The target was an Arrestin-like N-terminal domain-containing protein from Planctomycetota.

Target sequence: MIQIKIENEASVFTPGDQINGVVHWSDLTGDSLEVRLIWFTIGKGDRDFELVATHRVVSYGPSGSERFQFEAPRRPQSFSGKLISLQWAIEAIVFPDQDAARVDLVISNSGQEINIAESSE

Starting minibinder: SKKEEALKEINLFLNFAKEQILEDGLIFDEGLRKKLVDDIAKSKTEAEARKAIIEFVEGMKEINKGKMKAHSIALFLTIKRILLKFAKIIFN

In silico complex, binder last:
Amino acid sequence: MIQIKIENEASVFTPGDQINGVVHWSDLTGDSLEVRLIWFTIGKGDRDFELVATHRVVSYGPSGSERFQFEAPRRPQSFSGKLISLQWAIEAIVFPDQDAARVDLVISNSGQEINIAESSE
Amino acid sequence: SKKEEALKEINLFLNFAKEQILEDGLIFDEGLRKKLVDDIAKSKTEAEARKAIIEFVEGMKEINKGKMKAHSIALFLTIKRILLKFAKIIFN
């Protein structure tokens, strides 16, 4: 079991914000646990993604908890569209089994999810 | 059609991309945008659409040569990646 909890249950960030959280795990049999800051696209076709930052768990064992911190990057910004969306996430992955937990985030200049279909232009 | 729907959202995405380019103090060339949209509209293969997208991004980078910083380069890389996904949607 893997759980990710973000401080104050925050889910929306502006570039430069600190993303603070805790990963909790129990009954893991893998060799290592990583917490990752990623972004990926949602839509038809192949998924695109990027691994932006990694926190490798130092006190890994069958069960435990550990704090992590990432800085919200300037680019790319989160957005939602009818065909393609871009989403940020924190993902905790155990290796080699690749069991994972994920928490979705928004990172944008406005501090809000941007729906490009609602742009007035 | 799939192409018509994609072109509508490409234009919305380009509005979003324009705002970010202008926030960086860069030039958004409307001629290159029009050429991109026209070229995608008449493309018959994914390869043709991809070529149009690459030309748009490279043209935008050239216009802004000397003004670009690391975060500007990252912005154009993201714009390119998203536009290329629209090409896949149209032809797959």

All structures and outcomes here were predicted by computer and have not been tested experimentally.

## Mutant 1

Modelling L12E/Q20N suggested better binding than the start. In the binder's first helix, Glu12 lay against target Ile116 and Ala117, as leucine had. Gln20 had only grazed target Arg75 and Gln77, whereas the shorter Asn20 hydrogen-bonded to both, and binder Glu23 gained a salt bridge to Arg75. This polar network probably explained the gain, though neither swap was tried alone. The mutant became the reference, the best design so far and the base for further swaps.

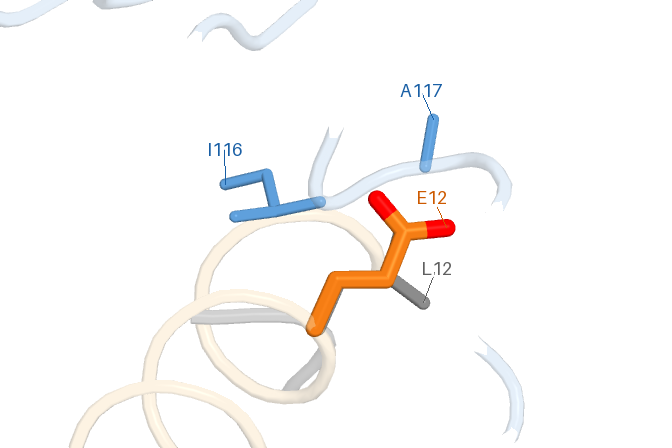
L12E beside target Ile116 and Ala117, with the old side chain gray, the new one orange and target residues blue. Throughout, dashed lines are the polar contacts of just the one model drawn; a bond that most other predictions lack is treated as absent in the text.

## Mutant 2

Against the reference, H71Y/T78V likely won on binding. In the binder's fourth helix, Tyr71 rested on target Arg74, as histidine had. Val78 kept threonine's contact with target Pro76 and also reached Trp39, so trading a hydroxyl for a methyl may have improved the fit against these rings. Both swaps were carried forward.

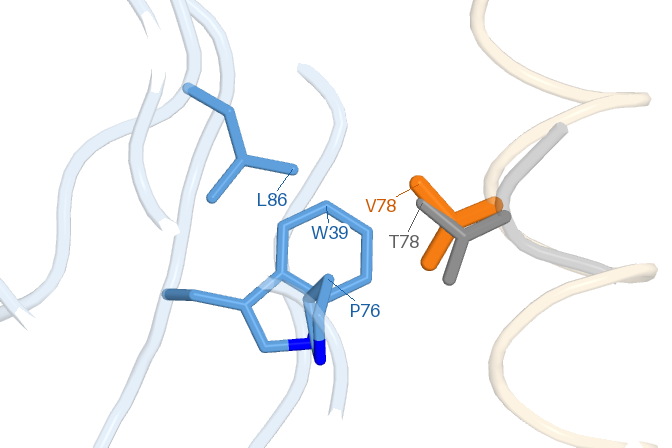
T78V with target Trp39, Pro76 and Leu86.

## Mutant 3

With E12D/R81M, predicted affinity held level, and the reference stayed. Binder Asp12 kept its neighbours and hydrogen-bonded to target Ser120. Met81 still lay against target Trp39 and Asp48 but lacked arginine's salt bridge to Glu50. A new bridge from binder Lys85 to target Asp48 may have compensated.

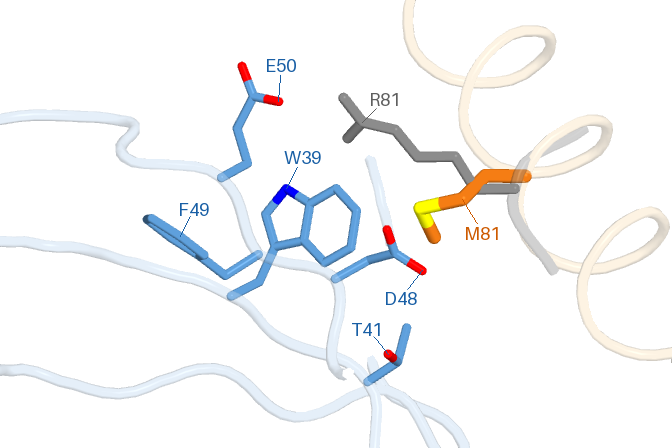
R81M with target Trp39, Thr41, Asp48, Phe49 and Glu50.

## Mutant 4

Modelling E9N/L75Y suggested far poorer binding. Binder Glu9 had hydrogen-bonded to the backbone of target Lys82, Leu83 and Ile84, as a carboxylate can when loop amides face it. The shorter, neutral Asn9 merely touched Leu83. Tyr75 added target Pro76 to leucine's contact with Arg75, but binder Asn20 lost a hydrogen bond to that arginine. The loss at the loop seemed the likelier cause, and both swaps were dropped.

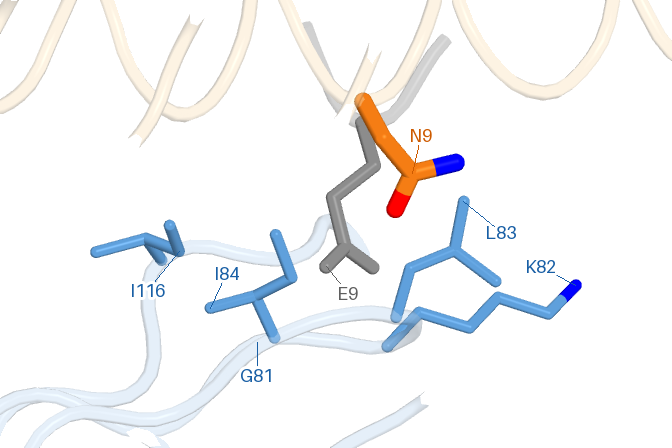
E9N with target Gly81, Lys82, Leu83, Ile84 and Ile116.

## Mutant 5

Against the reference, A6L/E9I likely lost on binding by a wide margin. Binder Leu6, like alanine, only brushed target Leu83. Ile9, whose side chain cannot hydrogen-bond, left the loop for target Glu118 and Ser119. This again pointed to Glu9 as an anchor, and the reference stood.

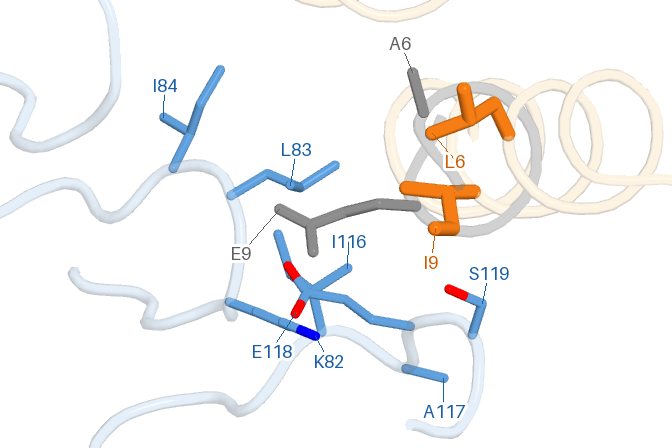
E9I and A6L with target Lys82 to Ile84 and Ile116 to Ser119.

## Mutant 6

With A6L/V78T, predicted affinity fell. Binder Leu6 now settled against target Leu83, but Glu9 lost its bond to that residue's backbone. Restoring Thr78 kept target Pro76 and gave up Trp39. Either disturbance could have been responsible, and neither swap was kept.

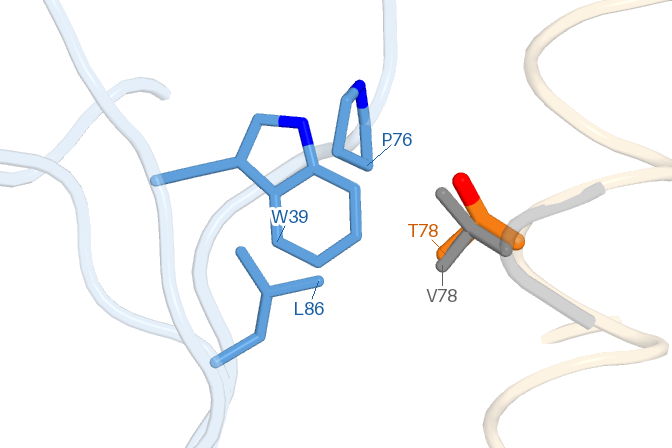
V78T with target Trp39, Pro76 and Leu86.

## Mutant 7

Modelling E5D/N15M suggested unchanged binding. The shorter binder Asp5 nearly lost target Leu83, and Met15 gave up asparagine's faint contact with target Ser120. Both positions appeared peripheral, and the reference remained.

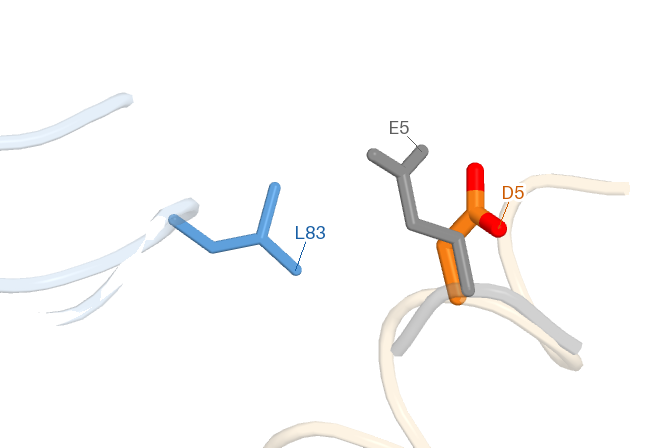
E5D beside target Leu83.

## Mutant 8

Against the reference, E5L/Y71S likely lost on binding and was set aside. Binder Leu5 only skimmed target Leu83, while the small Ser71 lost tyrosine's contact with target Arg74. Binder Leu75 also came away from target Arg75. Since loosening position 5 had just been tolerated, serine was the stronger suspect.

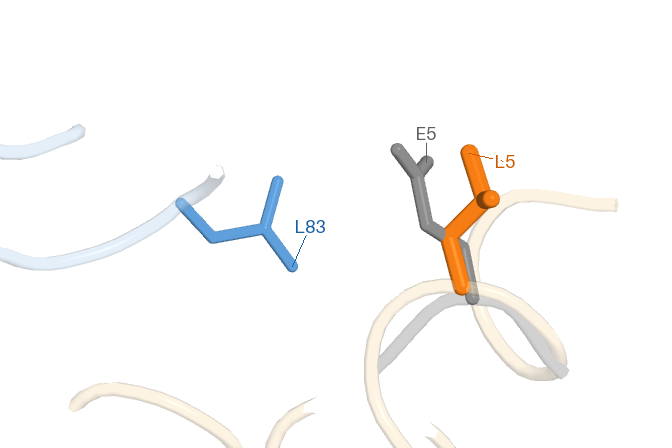
E5L beside target Leu83.

## Mutant 9

With F13I/L75M, predicted affinity dropped, so the reference stayed. Binder Phe13 had met target Phe79 ring to ring, whereas Ile13 touched Ile116 instead. Met75 stayed against target Arg75, but binder Asn20 lost a hydrogen bond there. Remaining hydrophobic was apparently not enough, perhaps because shape mattered too.

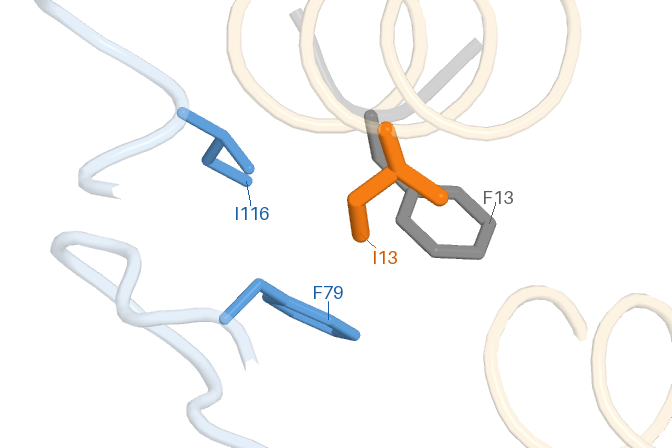
F13I with target Phe79 and Ile116.

## Mutant 10

Modelling F16L/R81K suggested poorer binding, and the pair was discarded. Binder Phe16 had spanned target Gln77, Phe79, Ile114 and Ile116, but the smaller leucine reached only Phe79 and Ile114. Lys81 kept the charge yet lost target Trp39 and Glu50. Methionine had given up the Glu50 bridge without evident cost, so reduced packing at either position was the more plausible cause.

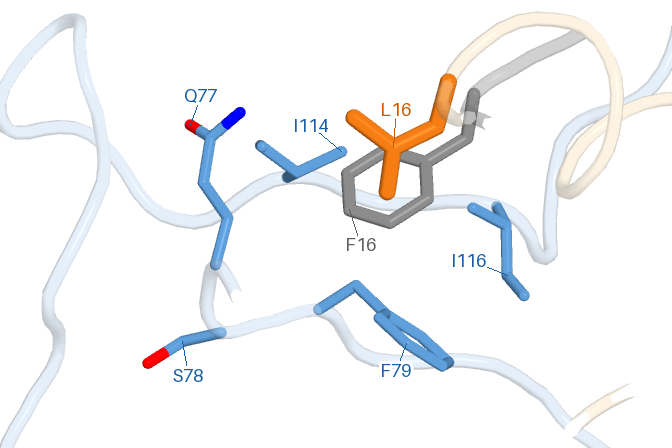
F16L with target Gln77, Ser78, Phe79, Ile114 and Ile116.

## Mutant 11

Against the reference, E5M/E12D likely tied on binding and did not replace it. Binder Met5 made only glancing contact with target Leu83. Asp12 kept target Ile116 and Ala117 while losing Ser120, so either acid seemed to serve there.

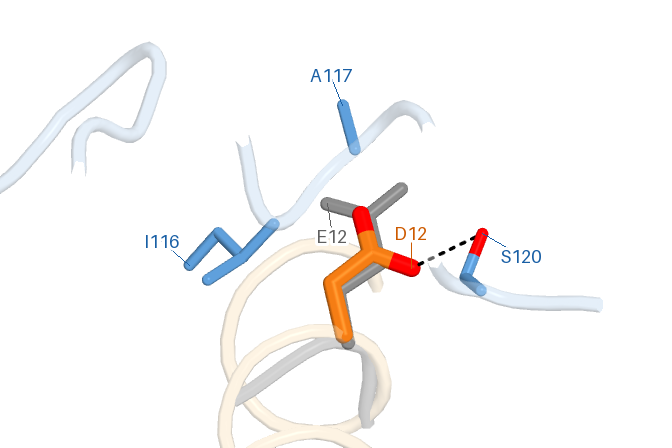
E12D with target Ile116, Ala117 and Ser120.

## Mutant 12

With E9R/K85R, predicted affinity fell steeply, and the reference stood. The complex could not be placed reliably, leaving the new contacts unknown. Binder Lys85 had lain on target Thr41 and Ile84 and bonded to the Asp46 backbone. Arginine there kept the charge, but at position 9 it reversed it, a probable mismatch for the loop amides that had held glutamate.

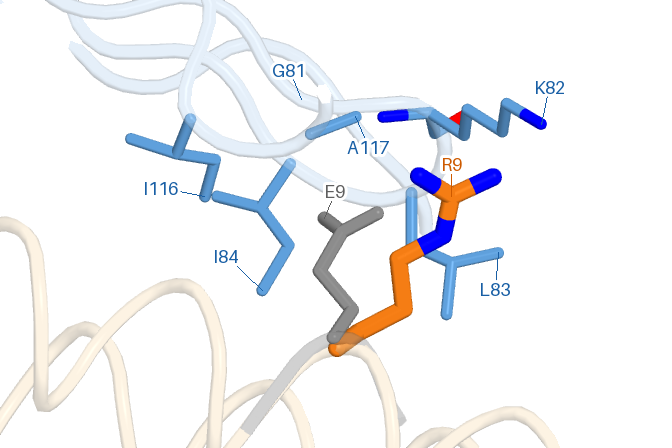
E9R laid onto the reference pose, with target Gly81 to Ile84, Ile116 and Ala117.

## Mutant 13

Modelling I82Y/K85Y suggested much poorer binding, again without a trustworthy arrangement of the chains. Binder Ile82 had nestled against target Phe79 and Ile84, with Lys85 also on Ile84. The bulky rings may not have fitted, though this remained a guess. Both were dropped.

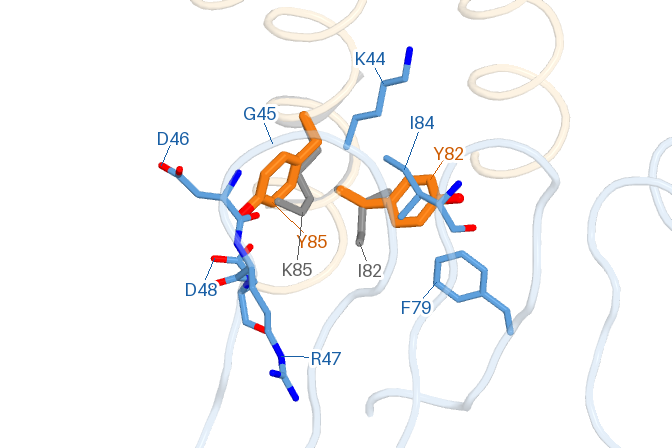
K85Y and I82Y laid onto the reference pose, with target Lys44 to Asp48, Phe79 and Ile84.

## Mutant 14

Against the reference, I21A/V78S likely won on binding. Binder position 21 had no lasting target contact before or after, and Ser78 touched target Trp39 and Pro76 as valine had. Nearby, binder Ala74 reached target Arg75, and binder Leu77 reached Trp39 and Glu50. Smaller side chains may have let the helix settle closer, and position 78 evidently did not need to be hydrophobic. This mutant became the reference.

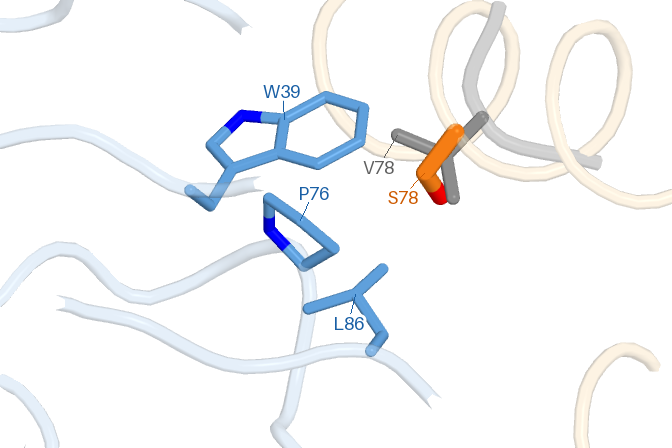
V78S with target Trp39, Pro76 and Leu86.

## Mutant 15

With L75P/F86L, predicted affinity fell sharply, and neither swap was kept. Binder Leu86 preserved phenylalanine's contacts with target Leu83 and Ile84. Pro75, however, lost target Arg75, and binder Asn20 lost its bond to target Gln77. Proline lacks the amide hydrogen that a helix relies on, so local distortion was a reasonable explanation.

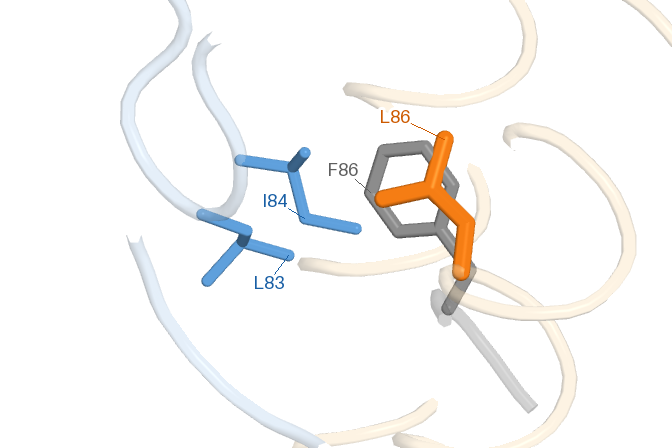
F86L with target Leu83 and Ile84.

## Mutant 16

Modelling Y71E/N92D suggested no real change in binding, leaving the reference in place. Binder Tyr71 had touched target Arg74 and Arg75, while glutamate kept only Arg75. At the binder's tail, Asp92 replaced a backbone hydrogen bond to target Lys44 with a salt bridge. The effects may have cancelled, or both may have been small.

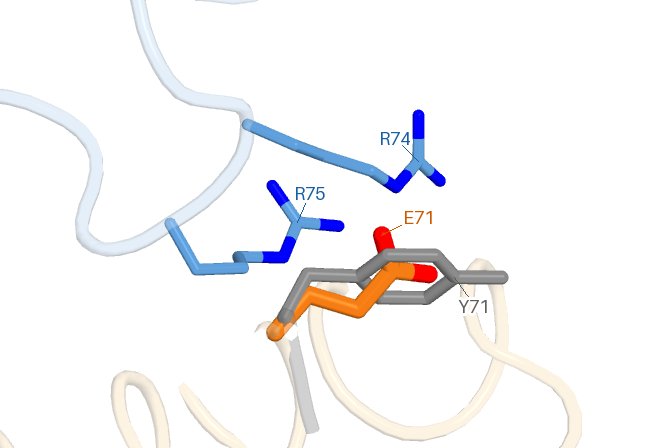
Y71E with target Arg74 and Arg75.

## Mutant 17

Against the reference, L75V/K88E likely lost on binding and was dropped. Binder Val75 still touched target Arg75, though valine suits helices less than leucine. Lys88 had hardly met target Gly45. Glu88 lay against it and bonded to the Asp46 backbone, but brought acid close to acid. That repulsion may have contributed, and binder Ile82 also lost target Ile84.

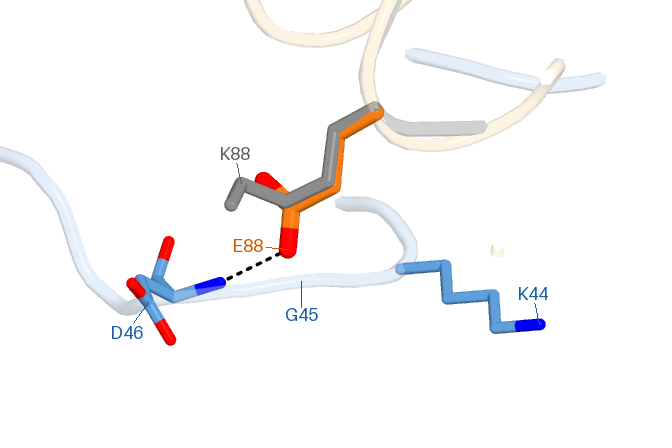
K88E with target Lys44, Gly45 and Asp46.

## Mutant 18

With N20H/E23K, predicted affinity dropped heavily, and the reference stayed. Binder His20 kept a hydrogen bond to target Gln77 but lost Arg75. Lys23 gave up glutamate's salt bridge to Arg75 and its bonds with target Arg74 and Asn109. Dismantling this network while adding positive charge near the arginines probably explained the loss.

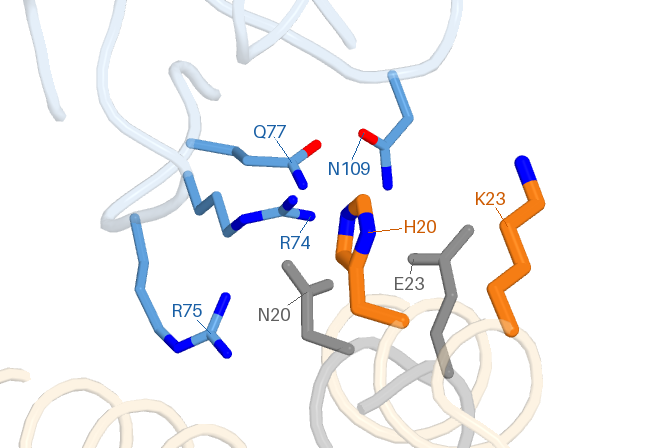
N20H and E23K with target Arg74, Arg75, Gln77 and Asn109.

## Mutant 19

Modelling K85M/F86I suggested binding equal to the reference, which was retained. Binder Met85 lost lysine's bond to the target Asp46 backbone but still lay along Thr41, Ile42, Gly43 and Ile84, hinting that a long, slim chain mattered more than charge. Ile86 kept target Ile84, and binder Ile89 picked up the contact with target Leu83.

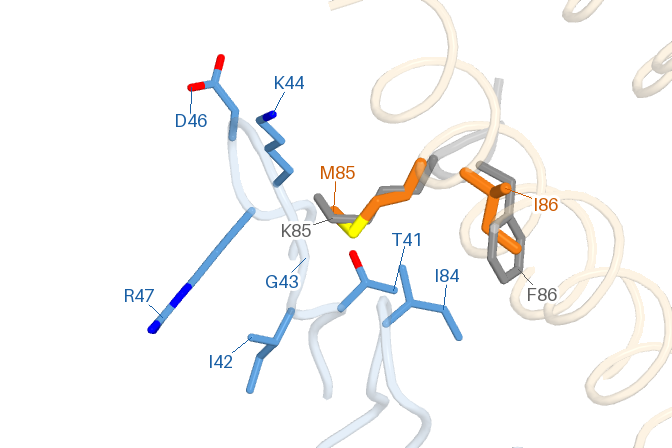
K85M and F86I with target Thr41 to Lys44, Asp46, Arg47 and Ile84.

## What the target wanted

The best design was mutant 14, which differed from the start by L12E/Q20N/I21A/H71Y/T78S. It was predicted to bind far better than the start, with a confidently modelled interface.

Final sequence: SKKEEALKEINEFLNFAKENALEDGLIFDEGLRKKLVDDIAKSKTEAEARKAIIEFVEGMKEINKGKMKAYSIALFLSIKRILLKFAKIIFN

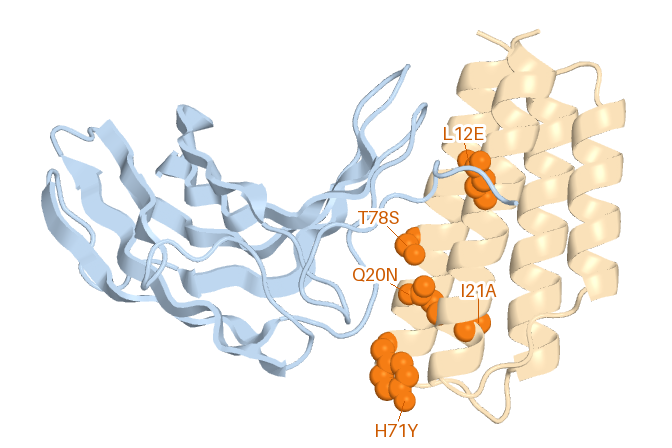
The whole final complex, with the target pale blue, the binder pale orange and side chains that differ from the start as orange spheres.

Swaps always came in pairs, so preferences at single positions were inferences. On the binder's first helix, the predictions favored Glu9 against the backbone of target Lys82 to Ile84, and aromatic Phe13 and Phe16 over the hydrophobic patch around target Phe79. They also favored a short amide at binder position 20 and an acid at 23, facing target Arg74, Arg75 and Gln77.

On the fourth helix, they favored Leu75 against target Arg75, a small residue at 78 touching target Trp39 and Pro76, and a compact hydrophobe at 82 against target Phe79 and Ile84. Long, unbranched side chains suited binder positions 81 and 85, where methionine was tolerated, and 81 seemed to need its contact with target Trp39. Binder positions 5, 12 and 15 appeared forgiving, and isoleucine was tolerated at 86.

The predictions argued against replacing binder Glu9, shrinking the rings at 13 and 16, or putting a positive charge at 23. They also disfavored proline at 75, tyrosines at 82 and 85 together, and an acid at 88 beside target Asp46.